# Editing an antibody against a DUF905 protein

The target is a DUF905 domain-containing protein from Enterobacterales: MHTEPALSLPDGPFTRHQATSLTELYKNVAIEDDQGTHFRLVVRYNGTMVWRAWNFEPEAGRLLNCYITSYGIRKP

The starting antibody Fv, with its heavy (H:) and light (L:) chains each numbered sequentially: VH: QVQLVQSGAEVKKPGASVKVSCKASGYTLALRRIHWVRQAPGQGLEWIGEFLIIINYTNYNEKFKSKATMTVDTSTNTAYMELSSLRSEDTAVYYCASKRFGLGNGIEAYWGQGTLVTVSS VL: DIQMTQSPSSLSASVGDRVTITCSASSSIFDVYWYQQKPGKAPKLLIYDNTNLQSGVPSRFSGSGSGTDYTFTISSLQPEDIATYYCQQVRSSYTTFGQGTKVEIK

Here is the predicted structure of the unmutated complex.
Amino acid sequence: MHTEPALSLPDGPFTRHQATSLTELYKNVAIEDDQGTHFRLVVRYNGTMVWRAWNFEPEAGRLLNCYITSYGIRKP
Amino acid sequence: QVQLVQSGAEVKKPGASVKVSCKASGYTLALRRIHWVRQAPGQGLEWIGEFLIIINYTNYNEKFKSKATMTVDTSTNTAYMELSSLRSEDTAVYYCASKRFGLGNGIEAYWGQGTLVTVSS
Amino acid sequence: DIQMTQSPSSLSASVGDRVTITCSASSSIFDVYWYQQKPGKAPKLLIYDNTNLQSGVPSRFSGSGSGTDYTFTISSLQPEDIATYYCQQVRSSYTTFGQGTKVEIK
Repeated sequence: MHTEPALSLPDGPFTRHQATSLTELYKNVAIEDDQGTHFRLVVRYNGTMVWRAWNFEPEAGRLLNCYITSYGIRKP
Repeated sequence: QVQLVQSGAEVKKPGASVKVSCKASGYTLALRRIHWVRQAPGQGLEWIGEFLIIINYTNYNEKFKSKATMTVDTSTNTAYMELSSLRSEDTAVYYCASKRFGLGNGIEAYWGQGTLVTVSS
Repeated sequence: DIQMTQSPSSLSASVGDRVTITCSASSSIFDVYWYQQKPGKAPKLLIYDNTNLQSGVPSRFSGSGSGTDYTFTISSLQPEDIATYYCQQVRSSYTTFGQGTKVEIK
């Protein structure tokens, strides 16, 4: 069973503000490989990366939302 | 240890279909993300698509959307790819592969042994 | 839709030689993987994320590059390195392989 995330990304590219909001909600979601204008949002579970996408990819938000729904662990 | 074992070689006539199997053992998580890749004789590698099992999402190379259908049977830990309306240019070795990130940022990468599908009149 | 072009398509070199293979993308990319494939065998991942050596892969193999131009190097060619090598661009939603480079020993 999974629950819908409290906050979702747009289906395509996403902003740093949107990514930061998710990193504050979920303890296993992080910004990585930050090159300034280009960065990735990464989902980890039990120490293993299960998904990642660059902020500019055409389907980045849609797929990240799916993995966050399946694996996201809310911060207390 | 993780191992991917594919079904045996197939010979088909044009217009037929074929279903290639890829059985995983050693780690159920290997089936969470399965890729299919083909290689025609003397040619390079061509990505067909992937099955993202935990989110139930198939992601096809546009070239193969009307040709290939990927499925997974979790009860037998087996991935399948069915190719329809076979033509002679579909003659190739078909590989299944599983890639996932390990602890930290390392990669676990496993490939099946390949399945030769021959399409001839 | 990103095209990956490898160069050369084949090469022949002596044991101990430095071998260089290039891969050019039709537009900027960030993640390149490199594979080795020996005749009759499945491909083997050597390098992931441009420069990272896969566990168990000898240190004579290396990768470099950024933007559209990526390079794979064998610092000292060994007899067991006879194979075809492929680059692959990797995105979350799709991937493409280069056409391959066949490496032979003189």

Every structure here was computed, and every statement about binding is a prediction drawn from those models, with nothing measured.

1. H:Arg33→Leu, in CDR-H1, was expected to make a stronger binder than the starting design. Both side chains packed against the target's Trp51, so the differences lay nearby. H:Leu31 gained a backbone hydrogen bond to the target's Tyr67 and settled against Ser70 and Tyr71, while H:Leu52 left Trp51 and H:Ile54 left Tyr71. The benefit may have come from this shift along the target's helix more than from leucine itself. This mutant became the baseline.

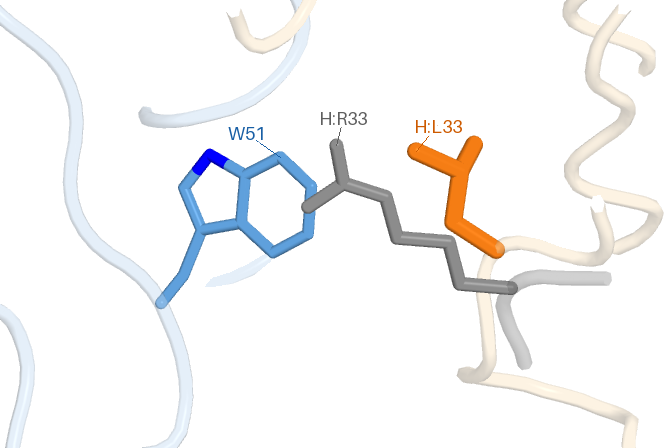
H:Arg33→Leu beside the target's Trp51, with the old binder laid onto the new pose, the old side chain in gray, the new one in orange and target residues in blue. Throughout, dashed lines are the polar contacts of just the one model drawn; some don't hold up in repeat predictions, and the text doesn't count them.

2. With H:Ile55→Val, in CDR-H2, the prediction was for a weaker binder. The shorter valine kept isoleucine's contact with Cys66 on the target's helix and added a backbone hydrogen bond to Arg62, and H:Ile54 also reached Cys66. Across the interface, L:Ser93 lost touch with the target's Glu59. These changes did not clearly explain the decline, and the edit was dropped.

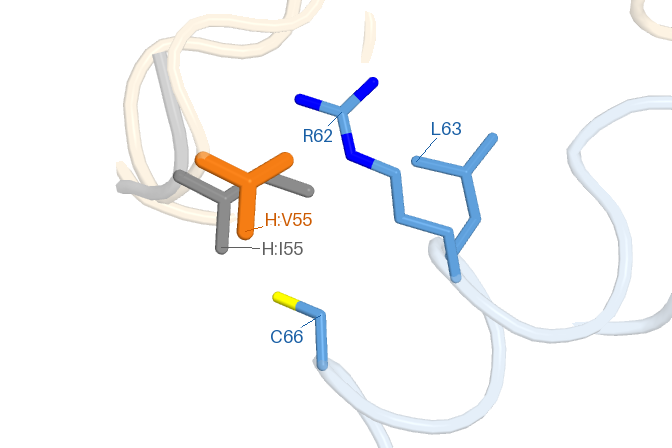
H:Ile55→Val with the target's Arg62, Leu63 and Cys66.

3. A stronger binder was expected from H:Leu52→His, also in CDR-H2. Leucine had rested on the target's Tyr67, whereas histidine hydrogen-bonded to that tyrosine and packed against Trp51. A flat ring with polar nitrogens plausibly suited both aromatic partners. H:Ile54 gained contact with Tyr67 and Tyr71, and H:Ile55 with Tyr67, although H:Leu31 gave up its bond to Tyr67 and its contact with Ser70, and H:Tyr57 left Glu59. The histidine joined the baseline.

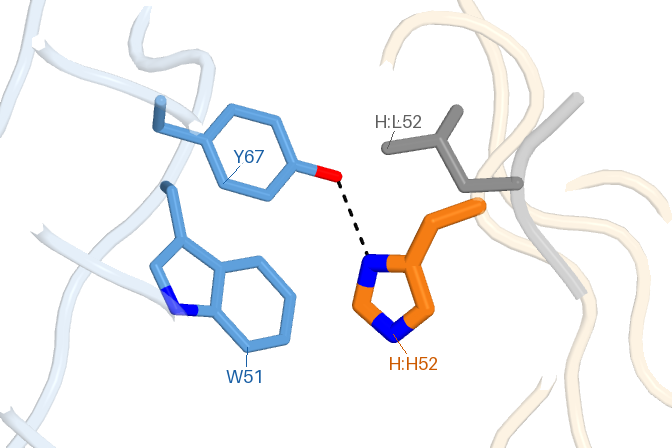
H:Leu52→His with the target's Trp51 and Tyr67, the old binder laid onto the new pose.

4. On this new baseline, H:Ile55→Val left predicted binding about the same. Valine covered the target's Cys66 and Tyr67 just as isoleucine did. H:His52 picked up the target's Leu63, and H:Leu103 lost Gly47. The edit was not kept, but its contrast with mutant 2 suggested that the cost of a shorter side chain depended on its neighbours.

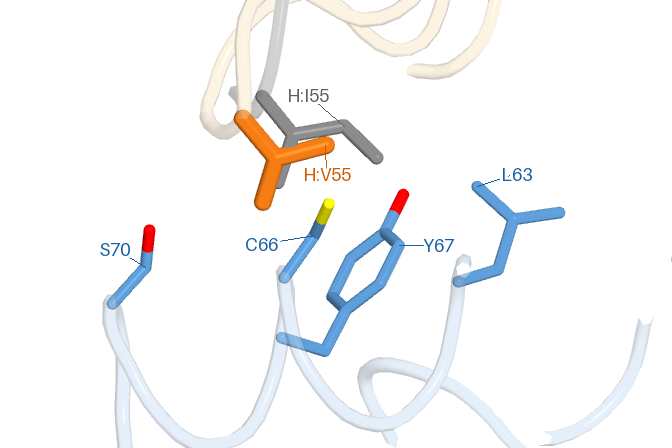
H:Ile55→Val with the target's Leu63, Cys66, Tyr67 and Ser70.

5. H:Ile55→Leu was expected to give a weaker binder. Leucine touched the same target residues, Cys66 and Tyr67, and nothing changed elsewhere, so the contacts offered no explanation. Leucine branches farther from the backbone than isoleucine and may have fitted the helix less comfortably. Isoleucine stayed.

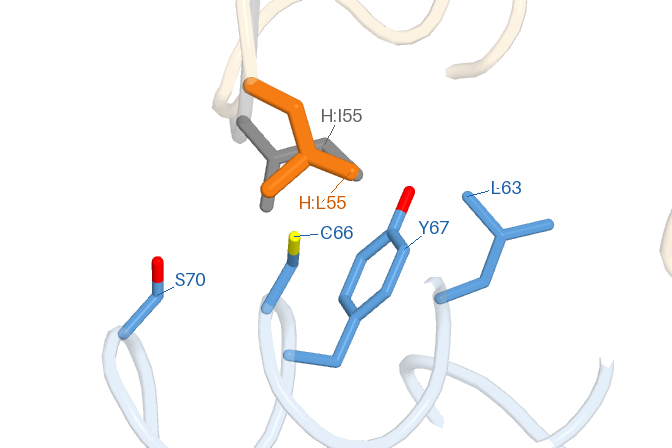
H:Ile55→Leu with the target's Leu63, Cys66, Tyr67 and Ser70.

6. L:Ser92→Ile, in CDR-L3, made little difference to expected binding. Serine had packed on the target's Trp51 and Ala53 and hydrogen-bonded to Glu57 through both its backbone and its hydroxyl. Isoleucine kept that packing and the backbone bond, and spread onto Glu57, Glu59, Ala60 and Leu63. The wider coverage may only have offset the missing hydroxyl bond and the contacts lost between H:Leu103 and the target's Gly47 and between L:Phe30 and Gln35. The baseline kept serine.

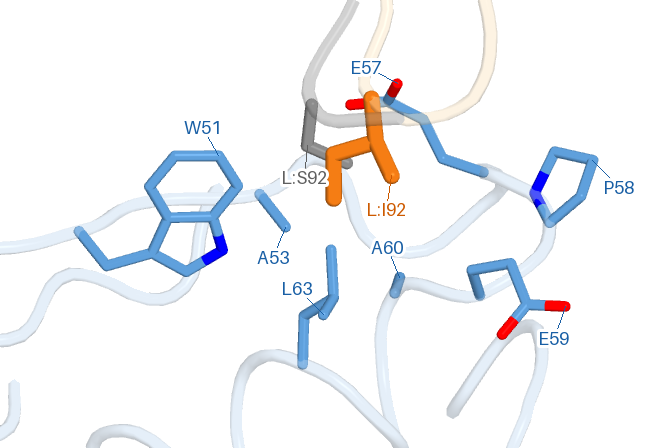
L:Ser92→Ile with the target's Trp51, Ala53, Glu57, Pro58, Glu59, Ala60 and Leu63.

7. The mutant carrying H:Ile54→His, in CDR-H2, was predicted to bind about as well as the baseline. Histidine preserved isoleucine's packing on the target's Tyr67 and Tyr71 and added hydrogen bonds to both. Polar groups must give up bonds to water to pair with each other, which may be why the new bonds brought no net benefit. The edit was not carried forward.

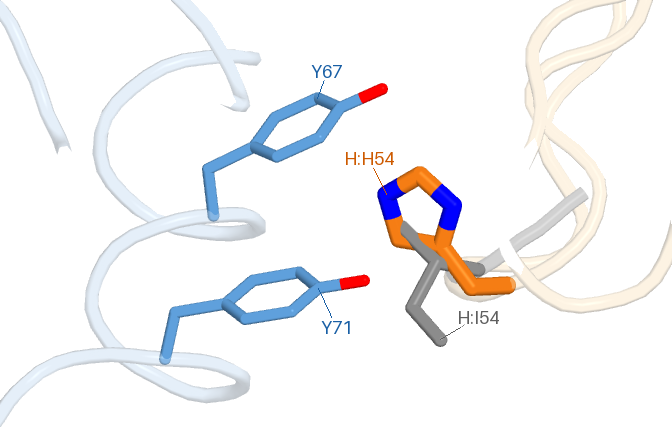
H:Ile54→His with the target's Tyr67 and Tyr71.

8. H:Phe101→Trp, in CDR-H3, was expected to produce a stronger binder. Phenylalanine had lain against Met49 and Arg52 on a target strand, and the larger indole reached Val50 as well. Nearby, H:Asn105 gained a hydrogen bond to the target's Arg44 and contact with Met49, while H:Leu103 lost Gly47. The broader ring probably covered the strand more fully and may have helped seat the rest of the loop. Tryptophan entered the baseline.

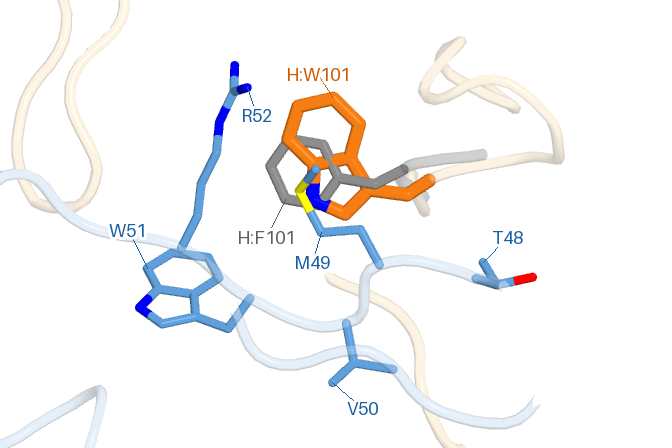
H:Phe101→Trp with the target's Thr48, Met49, Val50, Trp51 and Arg52.

9. For L:Asp49→Leu, in CDR-L2, the expectation was a weaker binder. Aspartate had formed a salt bridge with the target's Arg52, which leucine only grazed. The fresh CDR-H3 contacts also disappeared, with H:Trp101 leaving Val50 and H:Asn105 leaving Arg44 and Met49. The charge pair seemed to matter both in itself and as support for the neighbouring loop, and aspartate was retained.

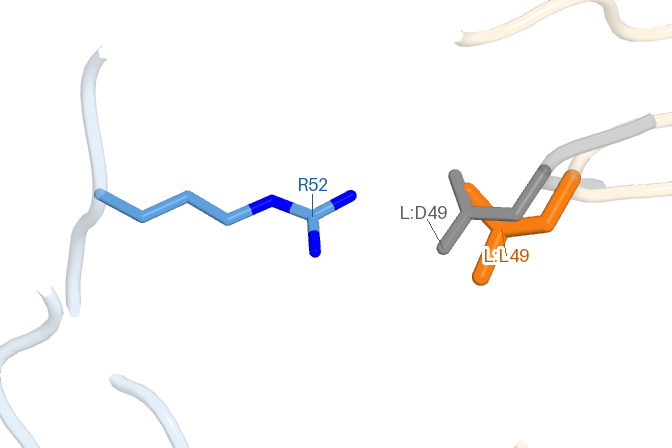
L:Asp49→Leu with the target's Arg52.

10. L:Asp49→Trp was expected to be a much weaker binder. Tryptophan did pack against the target's Arg52, but it could not replace the salt bridge, and H:Trp101 lost its own contact with that arginine. H:Asn105 left the target's Met49 and L:Asp31 lost its hydrogen bond to Trp54, with only a contact between H:His52 and Leu63 in return. Bulk appeared to compound the loss of charge, so aspartate stayed again.

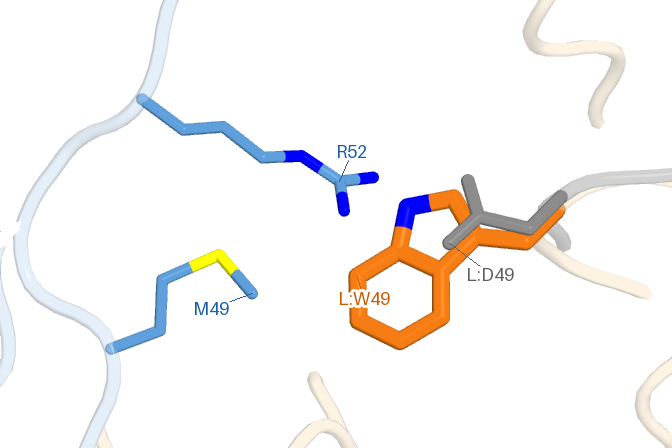
L:Asp49→Trp with the target's Met49 and Arg52.

11. Together, H:Leu33→Asp, H:Ile55→Tyr and L:Ser92→Phe gave a mutant predicted to be a far weaker binder. H:Asp33 made no lasting contact where leucine had met the target's Trp51. L:Phe92 packed only on Glu57, without serine's hydrogen bonds or its contacts with Trp51 and Ala53. H:Tyr55 stayed on Cys66 and Tyr67 and added hydrogen bonds to Ser70 and the Cys66 backbone, and H:Tyr57 reached Glu59. However, H:His52 lost its bond to Tyr67, and H:Ile54 left both Tyr67 and Tyr71. The looser hold around Trp51 was a plausible cause, though no single edit could be blamed. None was kept.

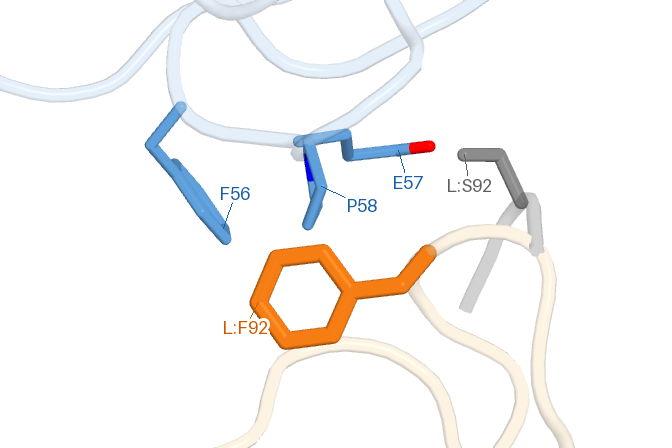
L:Ser92→Phe with the target's Phe56, Glu57 and Pro58, the old binder laid onto the new pose.

12. The combination of H:Leu33→Arg, H:Ile54→Val and H:Asn105→Asp was expected to be a stronger binder. The restored H:Arg33 packed on the target's Trp51 as leucine had, and H:Val54 kept Tyr71 while releasing Tyr67. In CDR-H3, H:Asp105 turned asparagine's hydrogen bond with the target's Arg44 into a salt bridge and stayed against Met49, although it also brought a negative charge near Glu32. The new charge pair was an appealing explanation, but it was never tested alone. All three edits passed into the baseline.

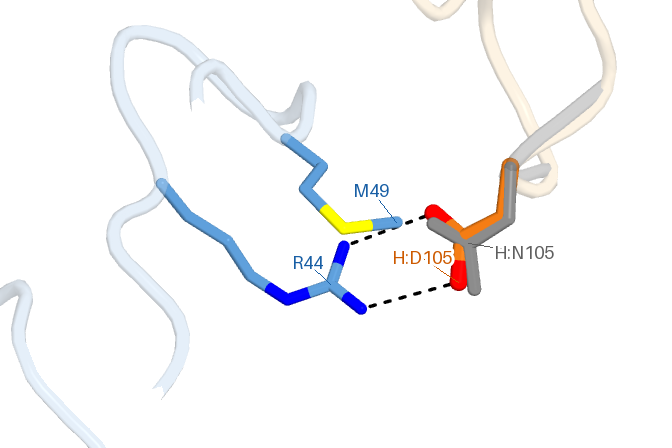
H:Asn105→Asp with the target's Arg44 and Met49.

13. A much weaker binder was predicted when H:Arg33→Gln, H:His52→Trp and L:Phe30→Met were combined. H:Gln33 failed to keep arginine's contact with the target's Trp51. H:Trp52 still packed on Trp51 but lacked histidine's hydrogen bond to Tyr67. In CDR-L1, L:Met30 held on to the target's His38, Trp54 and Phe56 while losing Gln35, and L:Arg91 slipped off Phe56. Every edited site gave something up, so the losses may have added together. The baseline was unchanged.

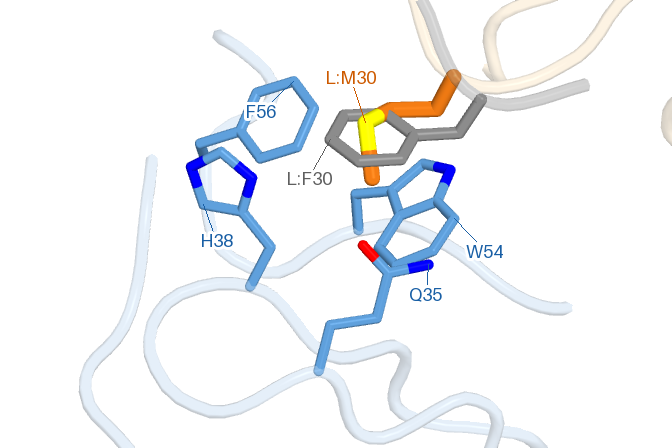
L:Phe30→Met with the target's Gln35, His38, Trp54 and Phe56.

14. Expected binding hardly moved with L:Ile29→Val, in CDR-L1. Neither residue made a persistent contact with the target, and the rest of the interface was undisturbed. That fitted a conservative edit away from the binding surface, and it was not adopted.

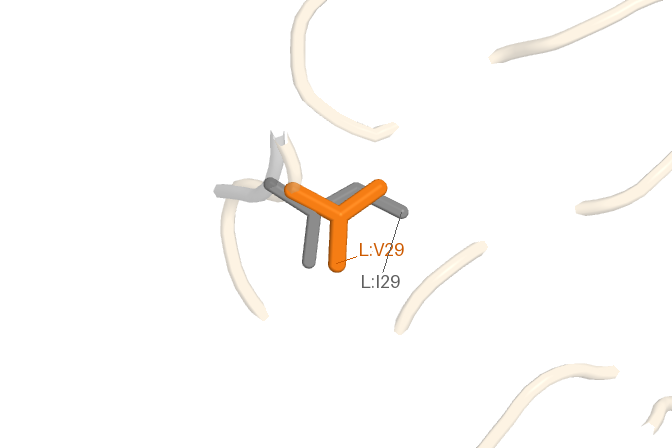
L:Ile29→Val, with no target residue close enough to be drawn.

15. L:Arg91→Ser, in CDR-L3, was expected to be neither a stronger nor a weaker binder. Arginine had packed against Phe56 and Glu57 in a target loop, without a salt bridge, and serine replaced that packing with a hydrogen bond to Glu57. The exchange appeared roughly even, and the baseline kept arginine.

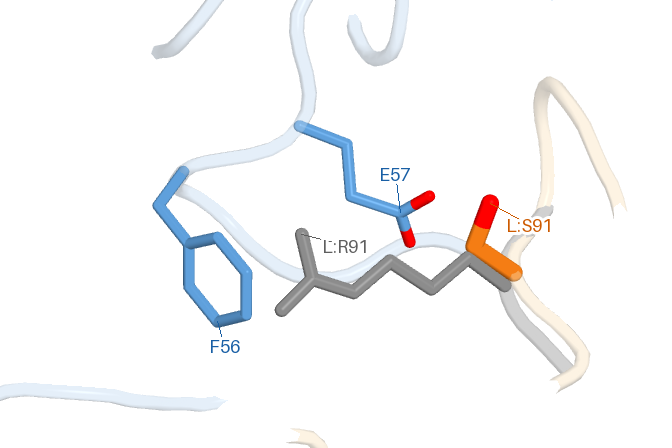
L:Arg91→Ser with the target's Phe56 and Glu57.

16. H:Ile55→Thr, H:Asp105→Phe and L:Ser92→Phe together were expected to yield a far weaker binder. H:Thr55 preserved the packing on the target's Cys66 and Tyr67, but H:Phe105 had no stable contact in place of the salt bridge to Arg44 and the packing on Met49. L:Phe92 lay against Phe56, Glu57 and Pro58, having left Trp51 and Ala53 and lost the hydrogen bonds to Glu57. H:Trp101 also lost a contact it had by then made with Trp51. As in mutant 11, several polar and packing contacts went at once, and their separate costs were unknown. These edits were discarded.

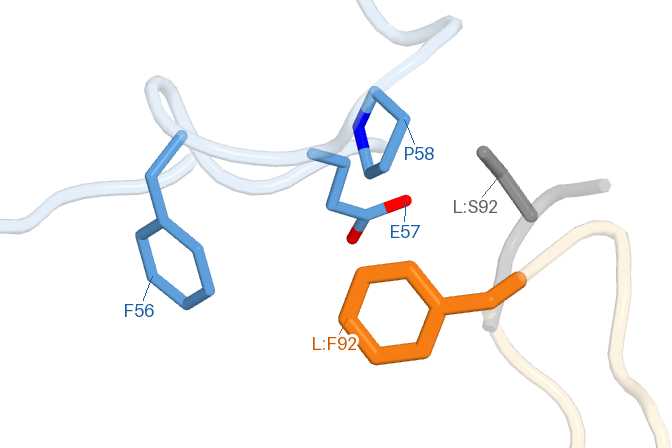
L:Ser92→Phe with the target's Phe56, Glu57 and Pro58, the old binder laid onto the new pose.

The best design was mutant 12, which had a confidently modelled interface and was expected to be a far stronger binder than the start. With H:Arg33 restored, it differed from the starting antibody by H:Leu52→His, H:Ile54→Val, H:Phe101→Trp and H:Asn105→Asp.

Its sequence: VH: QVQLVQSGAEVKKPGASVKVSCKASGYTLALRRIHWVRQAPGQGLEWIGEFHIVINYTNYNEKFKSKATMTVDTSTNTAYMELSSLRSEDTAVYYCASKRWGLGDGIEAYWGQGTLVTVSS VL: DIQMTQSPSSLSASVGDRVTITCSASSSIFDVYWYQQKPGKAPKLLIYDNTNLQSGVPSRFSGSGSGTDYTFTISSLQPEDIATYYCQQVRSSYTTFGQGTKVEIK

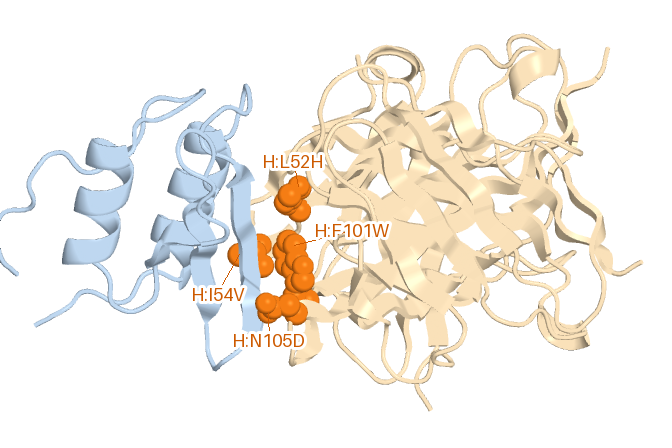
The whole final complex, with the target in pale blue, the binder in pale orange and the side chains that differ from the start as orange spheres.

For this target, the predictions favor a binder that surrounds Trp51 and pairs acidic side chains with the arginines on the strands. That means a broad aromatic at H:101 over the target's Met49 to Arg52, histidine at H:52 linking Trp51 to Tyr67, and arginine or leucine at H:33 to reach Trp51. The clearest charge preference is for L:Asp49 opposite the target's Arg52. H:Asp105 opposite Arg44 was tested only alongside other edits, and L:Asp31 opposite Arg40 was never varied.

Along the target's helix, the models favor isoleucine at H:55 against Cys66 and Tyr67, with H:Tyr57 on Arg62 and Leu63. On the light chain, L:Phe30 covers the target's Gln35, His38, Trp54 and Phe56, while serine or isoleucine at L:92 maintains contact with Trp51, Ala53 and Glu57. H:54, L:29 and L:91 tolerated the edits tried.

The predictions argue against hydrophobic replacements for L:Asp49 and against leucine at H:55, and valine there was neutral at best. Aspartate or glutamine at H:33, tryptophan at H:52 and phenylalanine at L:92 or H:105 also call for caution, since each lost contacts in a combined mutant expected to bind far more weakly.